The binder, a nanobody, covers a largely helical surface of an RNA-binding S4 domain-containing protein from Pseudomonadota. Arginines and glutamates mingle there with alanines and leucines, and nearby strands and loops complete the site.

Target: MPASHSQTAPGATQRLDLWLWYARLFKTRRLAAHAVQGGKVHLNDQRVKAAHVVRVEDALSVSRSGYTLRLTVRALPLRRGPAAEAEQCYEETAASRAQRETVAEQQRLAAACMPRSAERPTRQGRRELRRLRGRE

Starting nanobody: EVQLVESGGGLVQPGGSLRLSCVGSGRYLNDYSVGWYRQAPGQEPEFLARILTSGFPRYADSVKGRFTISRDLAKSTVYLQMDYLKPEDTAVYYCNASDIFGDEEAWGQGTQVTVSS

Folding the sequences together gives this model.
Amino acid sequence: MPASHSQTAPGATQRLDLWLWYARLFKTRRLAAHAVQGGKVHLNDQRVKAAHVVRVEDALSVSRSGYTLRLTVRALPLRRGPAAEAEQCYEETAASRAQRETVAEQQRLAAACMPRSAERPTRQGRRELRRLRGRE
Amino acid sequence: EVQLVESGGGLVQPGGSLRLSCVGSGRYLNDYSVGWYRQAPGQEPEFLARILTSGFPRYADSVKGRFTISRDLAKSTVYLQMDYLKPEDTAVYYCNASDIFGDEEAWGQGTQVTVSS
Repeated sequence: MPASHSQTAPGATQRLDLWLWYARLFKTRRLAAHAVQGGKVHLNDQRVKAAHVVRVEDALSVSRSGYTLRLTVRALPLRRGPAAEAEQCYEETAASRAQRETVAEQQRLAAACMPRSAERPTRQGRRELRRLRGRE
Repeated sequence: EVQLVESGGGLVQPGGSLRLSCVGSGRYLNDYSVGWYRQAPGQEPEFLARILTSGFPRYADSVKGRFTISRDLAKSTVYLQMDYLKPEDTAVYYCNASDIFGDEEAWGQGTQVTVSS
């Protein structure tokens, strides 16, 4: 556990919407708050407000497209770090991970069957890729 | 939005080797796992390998021992080393980048690999 990047005090709390954003479960804090307000996030099996606090050992469920993410809070990070740091903040149940990975792989294989010519990168994206290739 | 470009495909004799590359925009490997897939004409797409954001590799049983996935964080590139190639490895190979929860996903354009004498 990277102690310099998480709270260590006994009984420490953090706002749920902030934690969801720091743990990278949502791209922005606003999206995290929206999901909590919309009933997509349950804390210890109960619907809560976005301002509600979370503690280490709390159980969370997060409804997503096609599956429900189930996890236990393991740390309260002090910032939104890279994915590897964020993943240390929680422990996902084996069943949740298995379902999530199955759904994701089914979606990826379905997308691989679709014609690629209908999906074009943006003009910005093409310029970025040319720049990266030029560096190699 | 992550943009991906595959390269390294081509014609190779049975028993030969190729290394495919998947270059992505920015420091995308900090936040995305990257996988390789292939599709031969008339066949369903097939998962081959994925490298997680931690750097841990996973492989399909059909290619374990012959294919090796790796990455270079500084070059924002994921590689698929393919050894002991067989005619049945002939396909278009695609790379895919996904975040852990499936909220963001990108595919490359594909690179042709042909294994023929």

All structures and binding effects here are computed predictions rather than laboratory measurements. Numbering is sequential along each chain and follows no antibody scheme. Mutations are always in the binder, and each variant is built on and compared with the reference, the best design so far.

## Variant 1: G26W+E104Q

Gly26 in CDR1 has no steady target contact, while Glu104 in CDR3 forms a salt bridge with target Lys27. Were the binder to take on G26W+E104Q, the predicted result would be a loss of binding.

The pose shifts, Trp26 finds no partner, and Gln104 only grazes Lys27. Losing the charge pair may contribute, though the tryptophan's effect cannot be separated out.

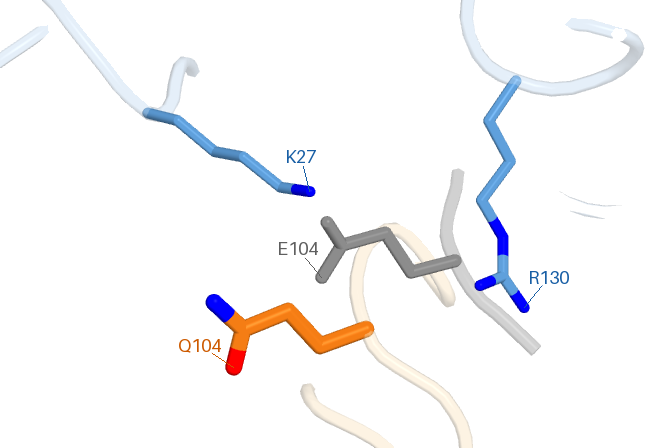
E104Q beside target Lys27 and Arg130, with the old side chain gray, the new one orange and target residues blue. These views use one predicted model apiece and draw its polar contacts as dashes; only those that persist from model to model count as bonds in the text.

## Variant 2: N96W+S98D

Both CDR3 residues meet target Arg108, Asn96 by packing and Ser98 through a hydrogen bond. With N96W+S98D, the variant is likely a far poorer binder than the reference.

No reliable pose emerges. Aspartate could in principle pair with arginine, but the added charge or the tryptophan's bulk may fit badly here.

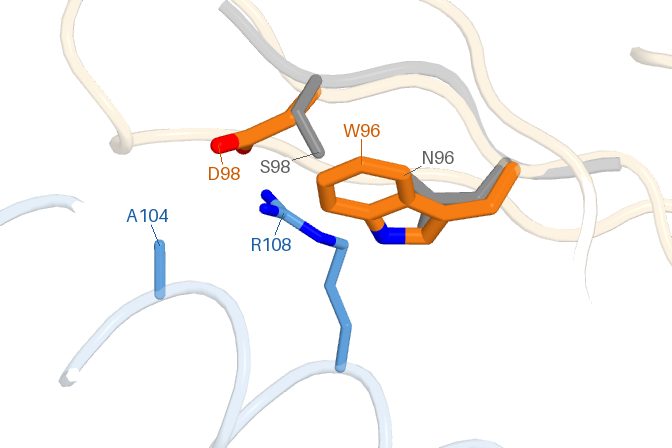
N96W+S98D laid onto the earlier design's pose, near target Ala104 and Arg108.

## Variant 3: D31E+D103F

Asp31 in CDR1 forms a salt bridge with target Arg24, and Asp103 in CDR3 forms one with target Arg64. Here D31E+D103F raises predicted binding and becomes the reference.

In a shifted pose, Phe103 lies against target Leu25, Phe26 and Lys27, while Glu31 merely brushes target Ala83. Both salt bridges go, as do hydrogen bonds from binder Ser98 and Phe101. The new nonpolar packing may outweigh these losses, although neither mutation is tested alone.

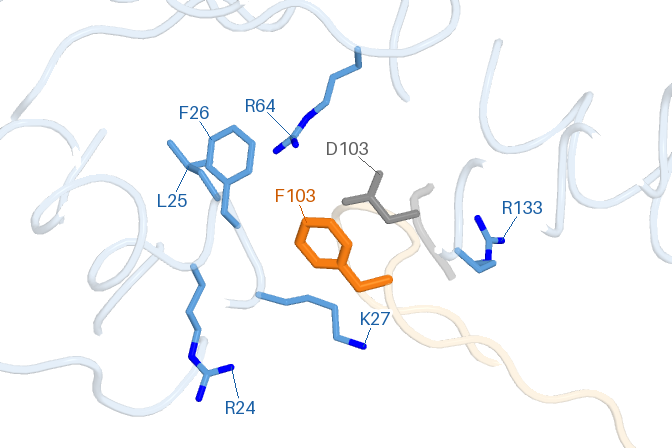
D103F among target Arg24, Leu25, Phe26, Lys27 and Arg64.

## Variant 4: I100F+E105D

In CDR3, Ile100 packs against target Arg100 and makes a backbone hydrogen bond with it. The binder's Glu105 lightly touches target Arg108 and Ala111. When I100F+E105D is introduced into the reference, modelled binding is greatly weakened.

The complex has no dependable pose. One side chain grows and the other shortens, and this pair alone cannot show which matters.

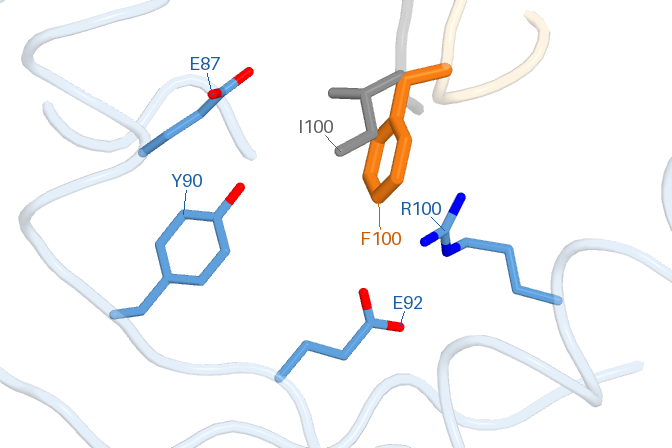
I100F near target Glu87, Tyr90, Glu92 and Arg100.

## Variant 5: I100F+E104I

Ile100 again starts against target Arg100, while binder Glu104 has no steady contact in the current reference. Were the binder to adopt I100F+E104I, binding would be expected to improve. Both mutations are carried forward.

Phe100 keeps the backbone bond and packs against target Glu87, Tyr90 and Arg100, and Ile104 rests on target Arg108. As the pose shifts, binder Asn30, Thr53 and Ser98 gain hydrogen bonds, while Tyr37 loses one. Nonpolar side chains plausibly suit the tyrosine ring and the arginines' hydrocarbon stems. Since both variants contain I100F, the previous loss probably reflects E105D, unless Phe100 needs Ile104 beside it.

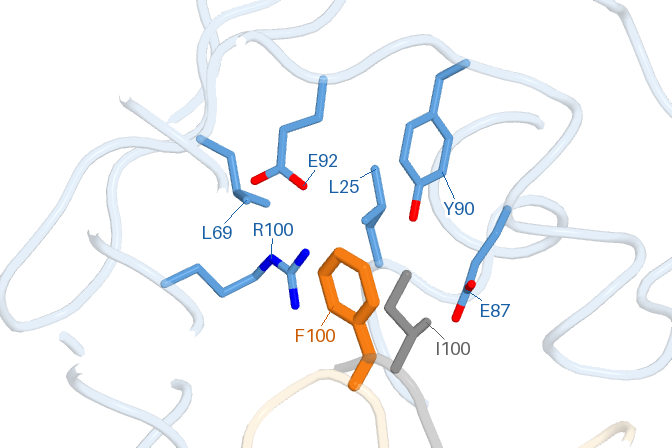
I100F among target Leu25, Leu69, Glu87, Tyr90 and Arg100.

## Variant 6: R50K+F103I

Arg50 in CDR2 forms a salt bridge with target Glu105 and packs against target Arg108 despite their like charges. Phe103 now only skims target Gln107 and Arg130. R50K+F103I likely makes a much poorer binder than the reference.

The prediction settles on no convincing pose. Lysine keeps the charge but lacks arginine's flat, hydrogen-bonding guanidinium group, which may matter more than Phe103's faint contacts.

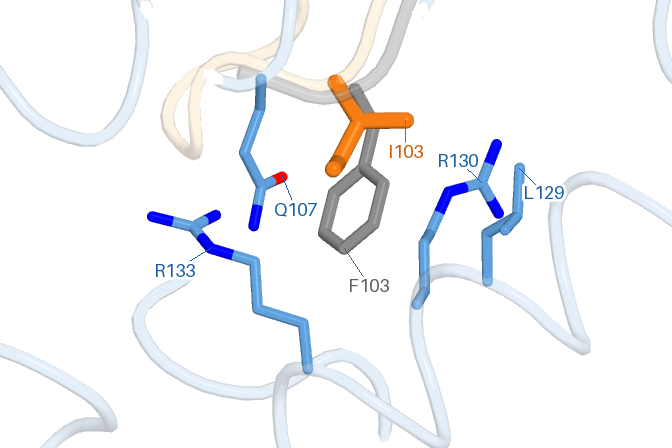
F103I laid onto the earlier design's pose, near target Gln107, Leu129, Arg130 and Arg133.

## Variant 7: G55N+A106G

Neither Gly55 in CDR2 nor Ala106 in CDR3 steadily touches the target. Here G55N+A106G sharply lowers computed binding.

The new residues make no steady contact either. Binder Glu105 gains a salt bridge with target Lys27, but backbone hydrogen bonds are lost between binder Asn30 and target Ala83, and between binder Asp99 and target Arg108. Direct contacts do not explain the result, though altered loop shape might.

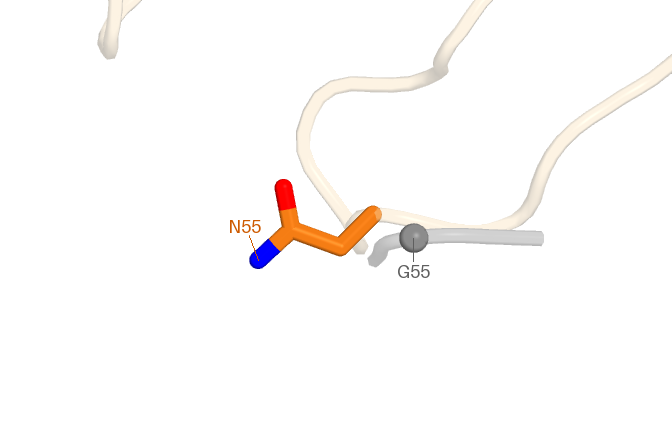
G55N, with no target residue close enough to be drawn.

## Variant 8: T53V+F103D

Thr53 in CDR2 hydrogen-bonds to target Glu87, and Phe103 skims target Gln107 and Arg130. When T53V+F103D enters the reference, predicted binding is improved, and this variant takes its place.

Val53 packs against target Ala83 and Ala84. Swapping a hydroxyl for a methyl plausibly suits these small nonpolar residues. Asp103, restored to its starting identity, only brushes target Lys27 and Gln107, so the phenylalanine appears dispensable in this pose.

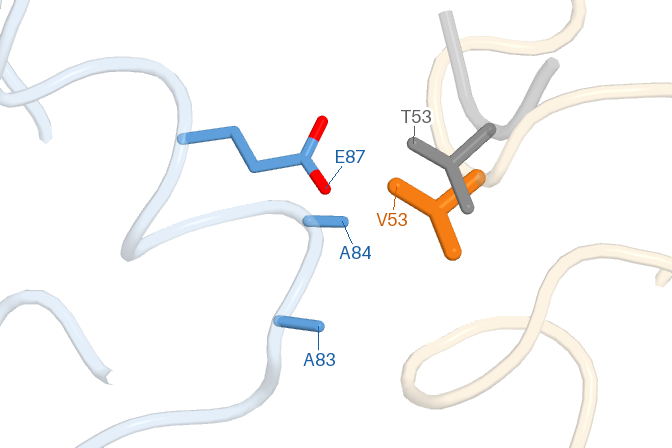
T53V beside target Ala83, Ala84 and Glu87.

## Variant 9: G102D+A106M

In CDR3, Gly102 lies in light contact with target Ala104, Gln107 and Arg108, while Ala106 has no steady partner. Were the binder to take on G102D+A106M, the predicted result would be a large loss of binding.

No trustworthy pose is found. A side chain at 102 may crowd the target helix or restrict the loop's turn, though Met106 could also contribute.

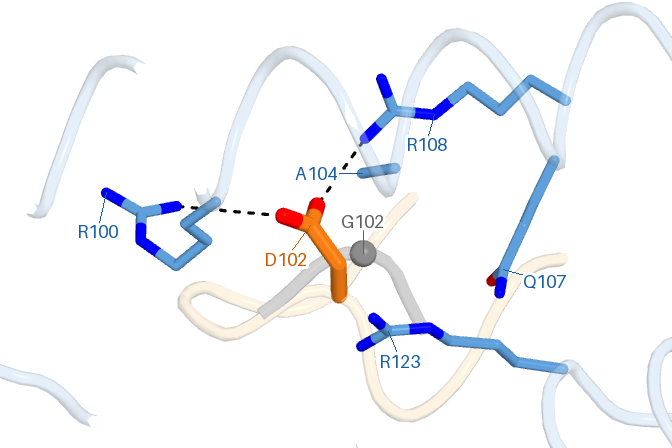
G102D near target Arg100, Ala104, Gln107 and Arg108.

## Variant 10: S33N+R50K

Ser33 in CDR1 grazes target Arg108, and Arg50 packs against that residue while pairing with target Glu105. S33N+R50K likely leaves the binder far weaker than the reference.

The pose moves, and Asn33 has no steady contact. Lys50 loses the salt bridge and packing yet stays near Arg108's positive charge. Binder Asp99 also loses its bonds to target Lys27 and Arg108. This second setback involving R50K suggests that charge alone cannot replace arginine.

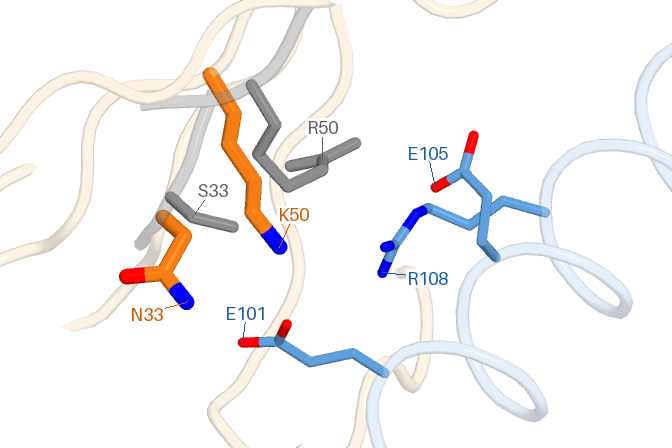
S33N+R50K near target Glu101, Glu105 and Arg108.

## Variant 11: S98E+F101T

Ser98 hydrogen-bonds to and packs against target Arg108, while Phe101 in CDR3 nestles among target Leu25, Arg64 and Arg100. Here S98E+F101T greatly lowers expected binding.

The pose is too uncertain to interpret. Threonine probably cannot fill the ring's space, and an acid at 98 again accompanies a large loss despite the neighboring arginine.

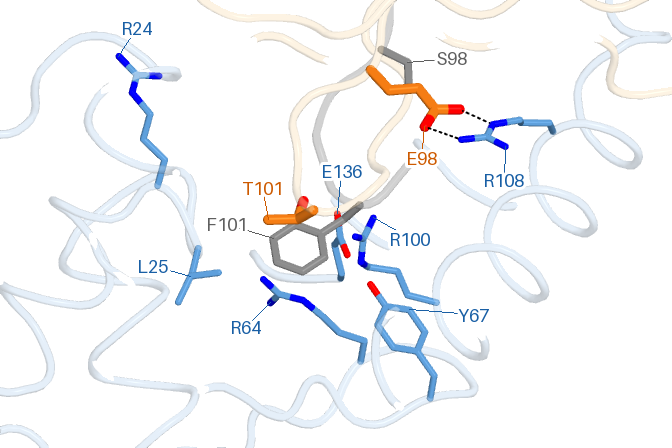
S98E+F101T near target Leu25, Arg64, Tyr67, Arg100 and Arg108.

## Variant 12: F100A+G102L

Phe100 packs against target Glu87, Tyr90 and Arg100, and Gly102 sits lightly against the helix bearing target Ala104. When F100A+G102L is introduced into the reference, modelled binding is severely weakened.

No credible pose remains. The pair removes bulk from a well-packed position and adds it where room may be scarce, and either change could be responsible.

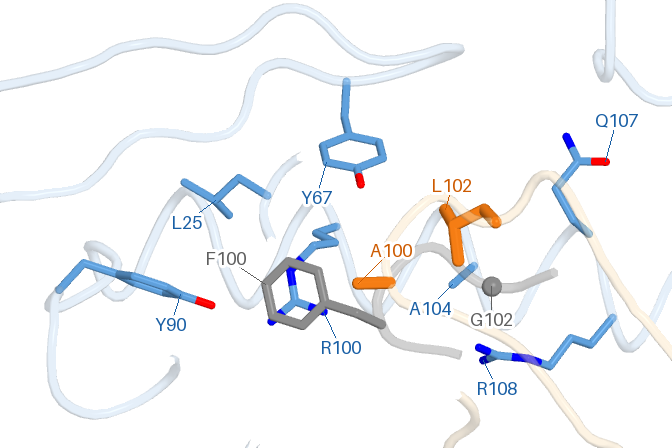
F100A+G102L near target Tyr90, Arg100, Ala104, Gln107 and Arg108.

## Variant 13: R58N+F100T

Arg58 in CDR2 forms a salt bridge with target Glu101, and Phe100 rests against target Glu87, Tyr90 and Arg100. Were the binder to acquire R58N+F100T, predicted binding would fall steeply.

In the shifted pose, Asn58 hardly reaches Glu101, and Thr100 only brushes target Arg24, Ala83 and Glu87. Binder Asp99 again loses both its bonds. The shorter side chains probably give up two anchors at once.

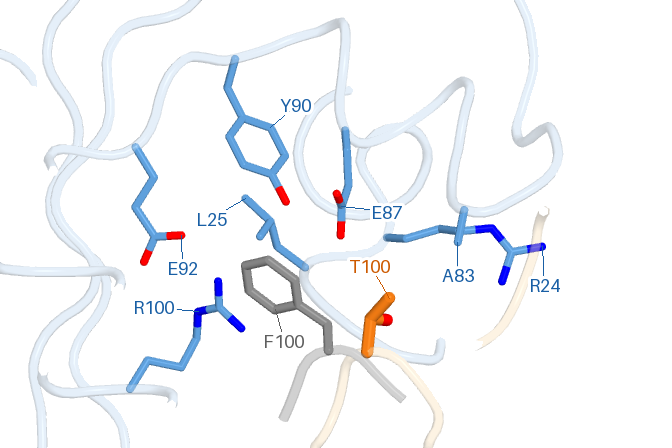
F100T near target Arg24, Ala83, Glu87, Tyr90 and Arg100.

## Variant 14: E31I+R50D

Glu31 now forms a salt bridge with target Arg24 and packs against target Pro82, while Arg50 engages target Glu105 and Arg108. With E31I+R50D, the variant is likely a far poorer binder than the reference.

There is no reliable pose to inspect. Isoleucine cannot form the salt bridge, and Asp50 would face Glu105 with a like charge, which may outweigh any attraction to Arg108.

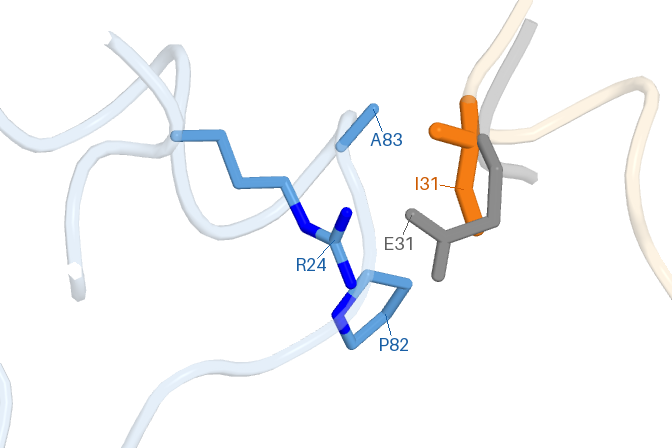
E31I beside target Arg24, Pro82 and Ala83.

## Variant 15: L52G+F101Q

Leu52 in CDR2 grazes target Glu101, and Phe101 packs among target Leu25, Arg64 and Arg100. Here L52G+F101Q lowers predicted binding.

Gly52 has no steady contact, and Gln101 replaces the ring's packing with a hydrogen bond to Leu25's backbone. Binder Ser54 and Arg58 gain polar contacts with target Glu87 and Glu105, respectively, while Phe100 stops packing against Glu87. The polar gains seem insufficient to repay the lost packing.

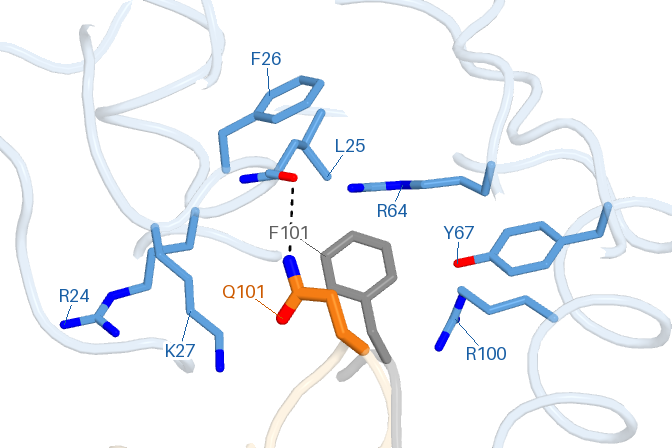
F101Q among target Leu25, Arg64, Tyr67 and Arg100.

## What this target wants

The best design is variant 8, which differs from the start by D31E+T53V+I100F+E104I. It has a confidently modelled interface and is predicted to bind far better than the starting nanobody.

Final sequence: EVQLVESGGGLVQPGGSLRLSCVGSGRYLNEYSVGWYRQAPGQEPEFLARILVSGFPRYADSVKGRFTISRDLAKSTVYLQMDYLKPEDTAVYYCNASDFFGDIEAWGQGTQVTVSS

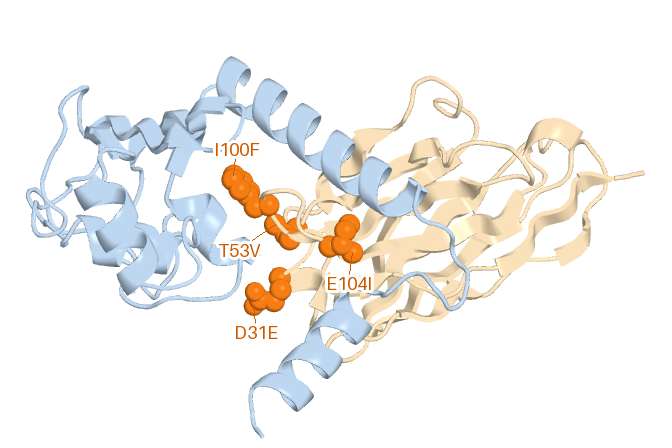
The whole final complex, with the target pale blue, the binder pale orange and side chains that differ from the start as orange spheres.

The predictions favor nonpolar packing from CDR3: Phe100 against target Tyr90 and Arg100, Phe101 against target Leu25 and Arg64, and Ile104 on target Arg108. Val53 adds a compact contact with the target's Ala83 and Ala84. Framework residues Tyr37, Pro45, Phe47 and Trp107, never varied, cover the target helix from Glu105 to Cys113.

Around this packing, the models favor matched charges: binder Glu31 with target Arg24, Arg50 with Glu105, Arg58 with Glu101, and Asp99 with Lys27. A small hydroxyl at binder position 98 suits target Arg108, while position 103 accommodates either aspartate or phenylalanine.

Because mutations come in pairs, individual preferences remain inferences. The predictions argue against replacing Arg50, even with lysine, putting acids at 98, using small or polar residues at 100 or 101, or adding a side chain at Gly102. They also counsel care at binder positions 55, 105 and 106, where changes accompany large predicted losses despite little direct contact.